Interviewer: The target is a JAB domain-containing protein from Chlorobiales, with this sequence: MQIPARKLEIVKEHAIQSFPEECCGLLAGKVELSHDGFYENVIYEVAPCRNVLTWDRQFGFEISWPEICEVESEARSMGYEILGSYHSHTNAEAVPSNHDYENSTPNHSMLILSVKGNLVLQTRCWTRQNGNYFHEERIHVRRW

The starting binder is: MARRPFSHSLGGFFLLKRFLKSVGAPPGENEDVQAVFDDLDEELQDEFEELAEEFLEEQRKFR

Backbone model:
């Protein structure tokens, strides 16, 4: 997954400001062929979303389906698709839980940030193929 | 009888959208995905429920 440095900073700031609750949001961009001959998710926009989980927002997140639709529509107006999501863990490492599986989609990038106080301790990205569990995906931070 | 997709998860949203496209009922821009599902024939609703159950069973494999 590729992401601009300035967009990754927006995600980190959102995670810090939401602590001790989990933040969440969506990643939009294009699937592009890398120089290595593999397709990868190239992120161009990030969309901070509201965590609408009614219980224990410190231990989980939920994005309302109407908000997902709104973000998807705006992304498509810019020529992008939703290619992933991000959320923070406030009491765990940046590793997917079983609950995170329910928030996953095959070939989407799931960016997880581990946050404690004002610090992002880990930033890791995960993806899965249909029928398989997560494997870690490399984060390529672009300057531009 | 109208049926609901499994959970209000982010994964459920995209699974349902992919299913609706595959059966020739893609939601319009900003259209309520749940409403499109609720208008499907019961046989198609049952088919999605099988896909959703397969998704949840995959989750159980990864303990």

Designer: Every structure and outcome here comes from prediction, and none is measured.

Interviewer: The first round combines binder mutations F13L, F14Q and E31I. What do the original residues touch?

Designer: In the binder's first helix, F13 rests on target W65, I68 and C69, and F14 on target I82, T105 and H108. Loop residue E31 grazes target C69. The variant ranks far worse, with no reliable binding arrangement. Losing both aromatic rings may cost hydrophobic contact, but no single mutation can be blamed.

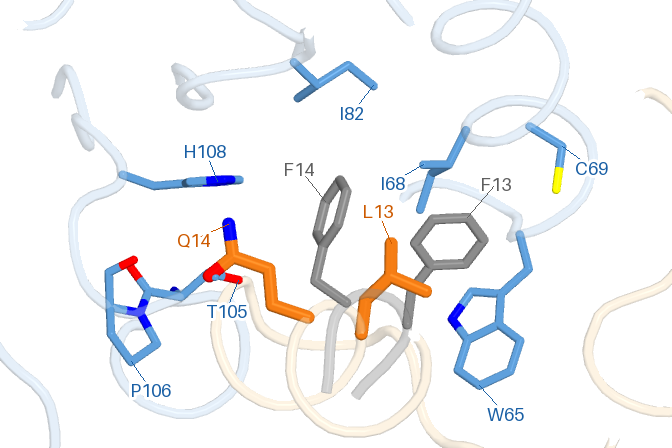
F13L and F14Q overlaid on the parent pose near target W65, I68 and I82, with old side chains gray, new ones orange and target residues blue. Each close-up shows one of several predicted models, with close polar atoms joined by dashes; the text counts only contacts that most of the models share.

Interviewer: What about F13L with L16M and L56N?

Designer: Binder L16 shares target W65 with F13, while L56, in the third helix, just brushes target E102. The modelled interface deteriorates sharply, and the binder's placement becomes uncertain. Disturbed packing around W65 is one possible cause.

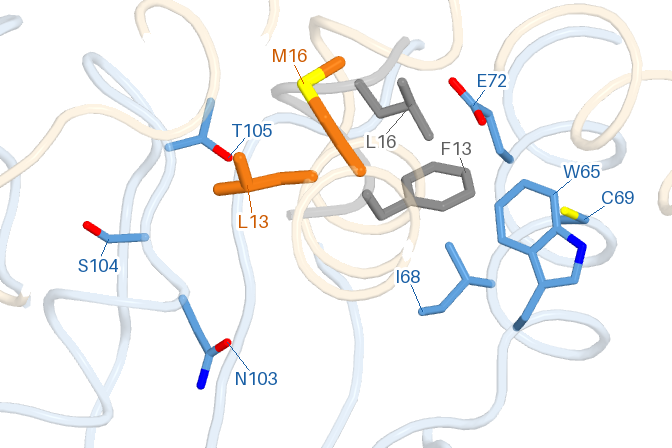
F13L and L16M with target W65, I68 and C69.

Interviewer: And F14Y alone?

Designer: It adds a hydroxyl to the ring lying against target I82, T105 and H108. Predicted affinity decreases greatly, and no dependable pose emerges. The site may lack room or a hydrogen-bond partner for that hydroxyl.

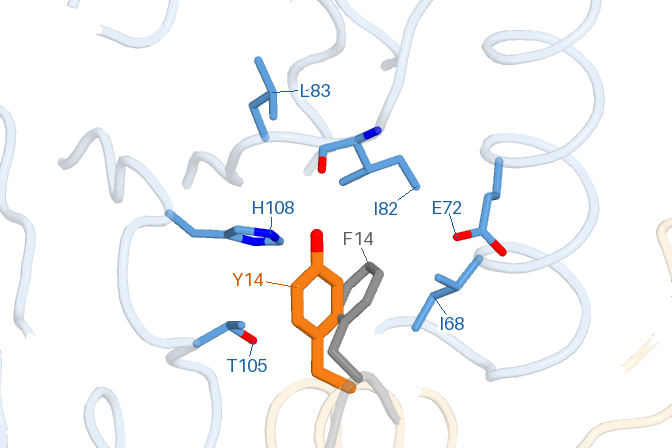
F14Y overlaid on the parent pose near target I82, T105 and H108.

Interviewer: How does S9V fare?

Designer: Binder S9, just before the first helix, hydrogen-bonds through its backbone to target W65. It also touches target E102 and bonds to that residue's backbone. The variant ranks worse. Valine still touches E102, and binder H8 gains contact with target E62, but both bonds disappear, as do those from binder G11 to E102 and binder E29 to target S73. Serine's small, polar side chain probably helps seat this loop.

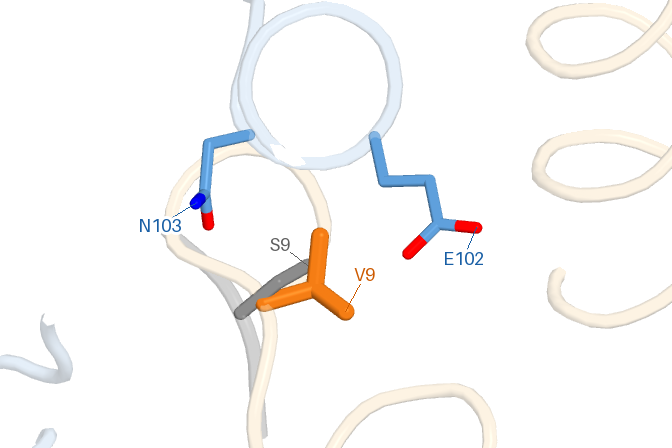
S9V beside target E102 and N103.

Interviewer: Next come L10R, R18K and F62W.

Designer: Binder L10 nestles against target L26, I68 and N103, with a backbone hydrogen bond to N103. R18 has no consistent partner, and F62, in the third helix, lies on target Y101, N132 and Y133. Together the mutations rank far worse, leaving the complex unresolved. Burying arginine's charge is a plausible cause, though the bulkier tryptophan could also matter.

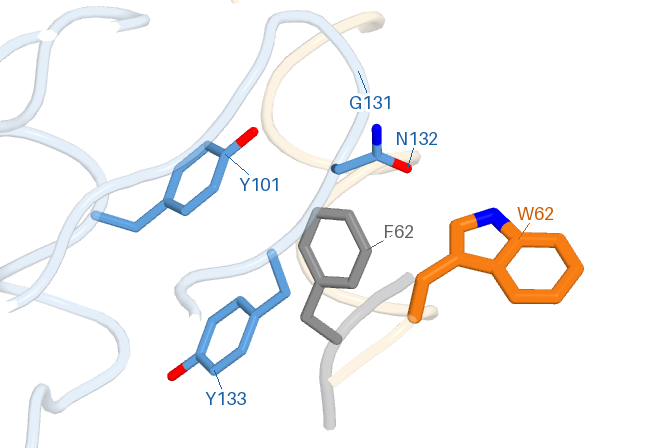
F62W overlaid on the parent pose near target Y101, N132 and Y133.

Interviewer: What happens with L10S?

Designer: This replaces only the leucine against target L26, I68 and N103. There is a large decrease in predicted affinity and no trustworthy pose. Serine can offer the same backbone bond, so the likely loss is leucine's hydrophobic bulk.

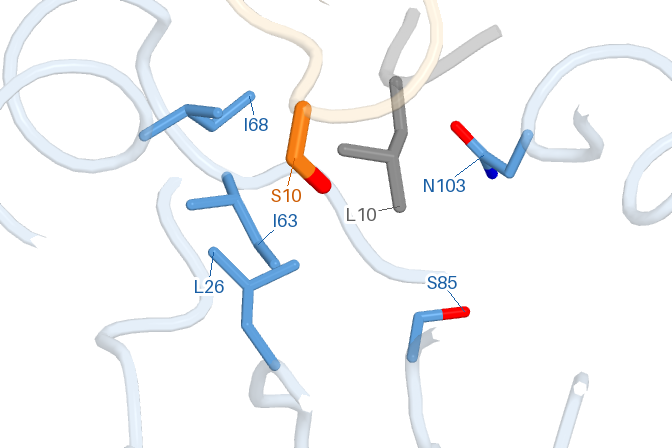
L10S overlaid on the parent pose near target L26, I68 and N103.

Interviewer: And F13E?

Designer: An acid replaces the ring on target W65, I68 and C69. The modelled interface deteriorates severely, with no settled placement. Glutamate probably suits that nonpolar patch poorly, and nearby target E72 may repel it.

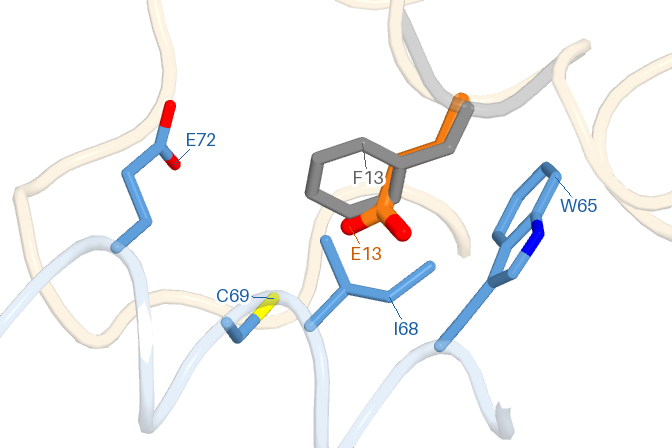
F13E overlaid on the parent pose near target W65, I68, C69 and E72.

Interviewer: What does E29T do?

Designer: Binder E29 sits in a loop and hydrogen-bonds to target S73. With threonine the design ranks far worse, and its docking is uncertain. The contacts alone don't explain so large an effect.

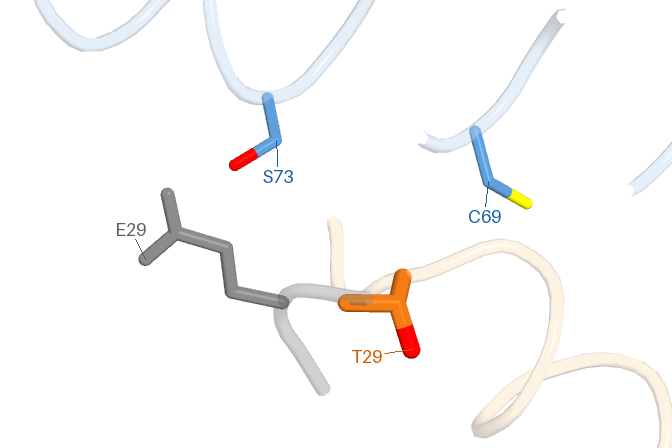
E29T overlaid on the parent pose near target C69 and S73.

Interviewer: How about F13W?

Designer: It enlarges the aromatic side chain against target W65, I68 and C69. Predicted affinity decreases steeply, without a credible pose. Aromatic character seems insufficient, and the fused rings may be too wide.

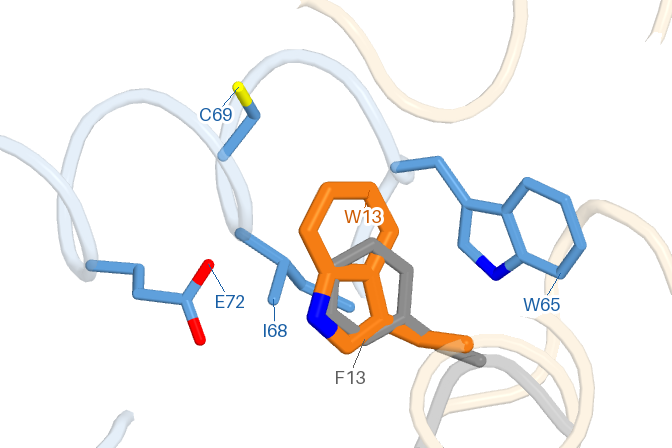
F13W with target W65, I68, C69 and E72.

Interviewer: Now G11S, F13L and F55N together?

Designer: Binder G11 makes a backbone-to-backbone hydrogen bond with target E102. F13 covers the W65 patch, and F55, in the third helix, leans on target Y101 and E102. The combination ranks far worse and yields no convincing complex. Crowding at G11 or losing either ring could be responsible. F13L appears only alongside other mutations, so its own effect is unknown.

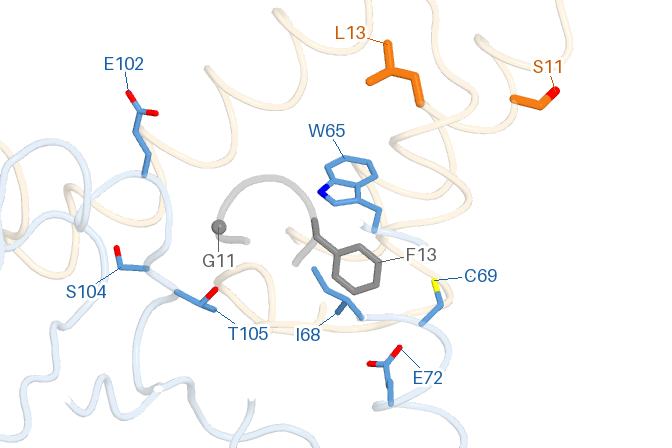
G11S and F13L overlaid on the parent pose near target W65, I68 and E102.

Interviewer: What about E29A?

Designer: It removes the glutamate that bonds to target S73. The ranking is essentially unchanged, and the starting design remains the parent sequence. Alanine only skims target C69 and S73, so the bond looks dispensable. That suggests threonine's trouble lies elsewhere, perhaps in its branched shape straining the loop.

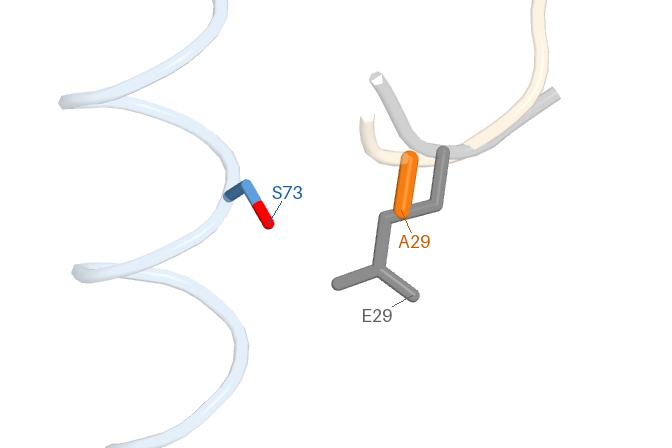
E29A beside target S73.

Interviewer: And G12M?

Designer: Binder G12, in the first helix, has only faint contact with target W65 and E102. The modelled interface improves greatly, and this becomes the parent sequence. Methionine settles against W65, binder F6 and H8 also gain packing there, and binder Q59 picks up packing on target N98. The flexible, nonpolar side chain probably fills space that glycine leaves empty, and may steady the helix too.

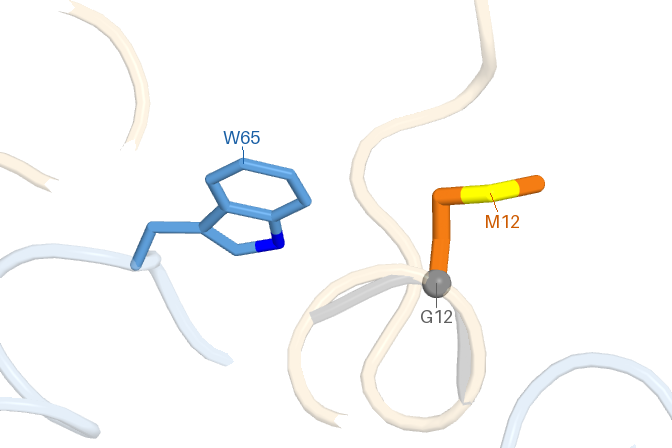
G12M beside target W65.

Interviewer: From that parent sequence, what does Q59A do?

Designer: Binder Q59, in the third helix, lies against target N98, Y101 and E102. Predicted affinity holds about level, so the mutation is not kept. Alanine retains the Y101 contact, and binder F62 gains one with target G131. Glutamine's extra reach apparently adds little.

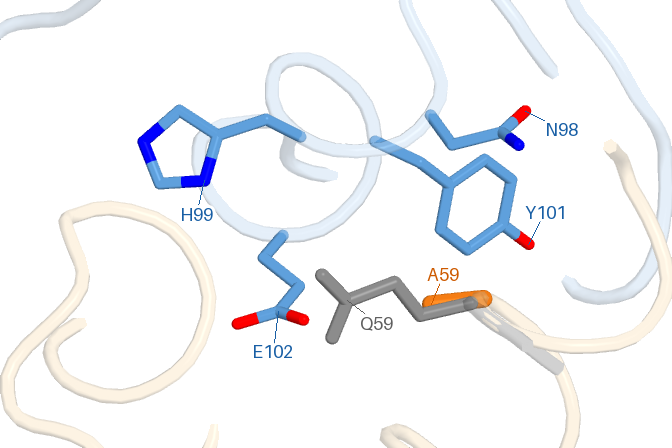
Q59A with target N98, Y101 and E102.

Interviewer: And F62N?

Designer: In this parent sequence, binder F62 rests on target Y101 and N132. The variant ranks far worse, with no dependable arrangement. A small amide probably cannot replace the broad ring surface against Y101.

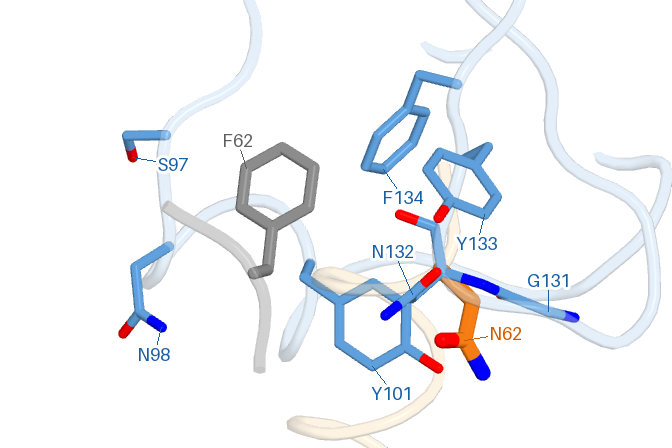
F62N overlaid on the parent pose near target Y101, N132 and Y133.

Interviewer: How does N30G compare?

Designer: Binder loop residue N30 now only brushes target C69, E70 and S73. The ranking stays about the same, and the parent sequence stands. Glycine makes no lasting contact, suggesting that this side chain contributes little.

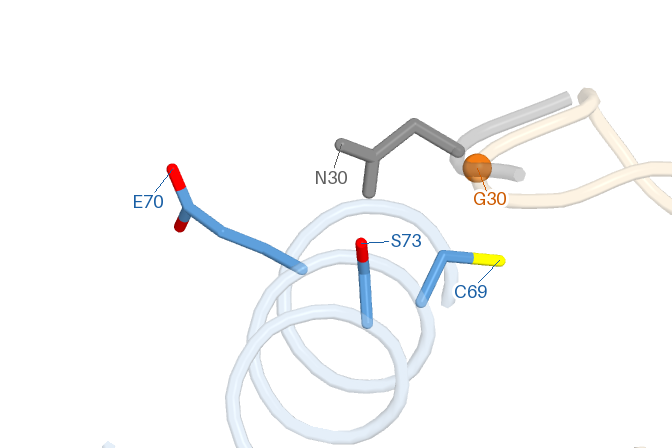
N30G near target C69, E70 and S73.

Interviewer: What about H8K, F13Y and D32L?

Designer: Binder H8 touches target W65 and hydrogen-bonds to it through the backbone. F13 lies on target W65, I68 and C69, while loop residue D32 has no regular partner. Predicted affinity increases, and all three mutations enter the parent sequence.

K8 preserves histidine's contacts. Y13 stays on W65 and I68, drops C69 and hydrogen-bonds to target E72. L32 covers target P66 and C69, and binder K17 gains packing on E72. Tyrosine plausibly keeps phenylalanine's ring shape while reaching a polar partner, and leucine adds hydrophobic contact, but their shares cannot be separated.

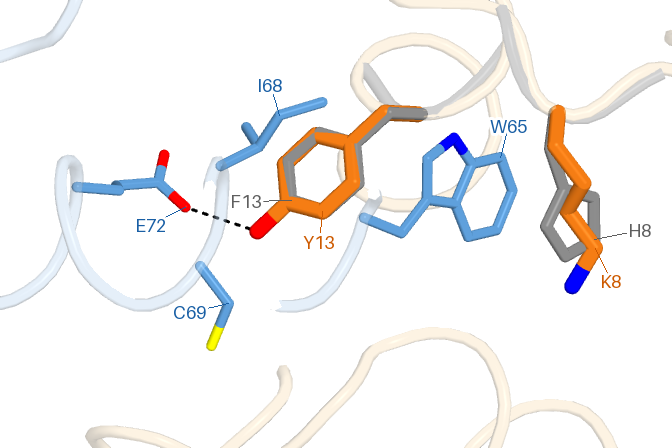
F13Y and H8K with target W65, I68, C69 and E72.

Interviewer: Which design is best overall?

Designer: The one carrying H8K, G12M, F13Y and D32L, which ranks far better than the start and has a confidently predicted interface: MARRPFSKSLGMYFLLKRFLKSVGAPPGENELVQAVFDDLDEELQDEFEELAEEFLEEQRKFR

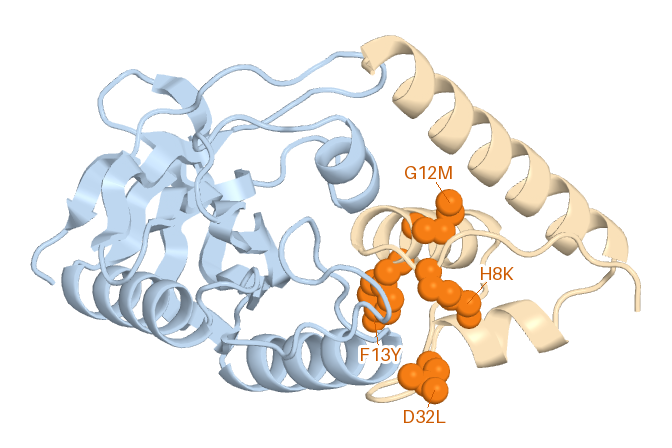
The whole final complex, with the target pale blue, the binder pale orange and side chains that differ from the start as orange spheres.

Interviewer: So what does this target want from a binder?

Designer: The predictions favor hydrophobic cover around target W65 and I68, mainly from the binder's first helix. That means leucine at binder position 10, methionine at 12, phenylalanine or tyrosine at 13, and phenylalanine at 14. Methionine at 12 is the clearest individual gain. Tyrosine at 13 and leucine at 32 have support only as part of a combination.

They also favor serine at binder position 9, with its hydrogen bonds to target W65 and E102, and phenylalanine at 62 against target Y101. Binder positions 29, 30 and 59 tolerate certain smaller residues.

The substitutions to avoid, by these predictions, are valine at 9, small polar residues at 10 or 62, glutamate or tryptophan at 13, tyrosine at 14 and threonine at 29. An added hydroxyl seems to suit this interface where a partner such as target E72 is within reach.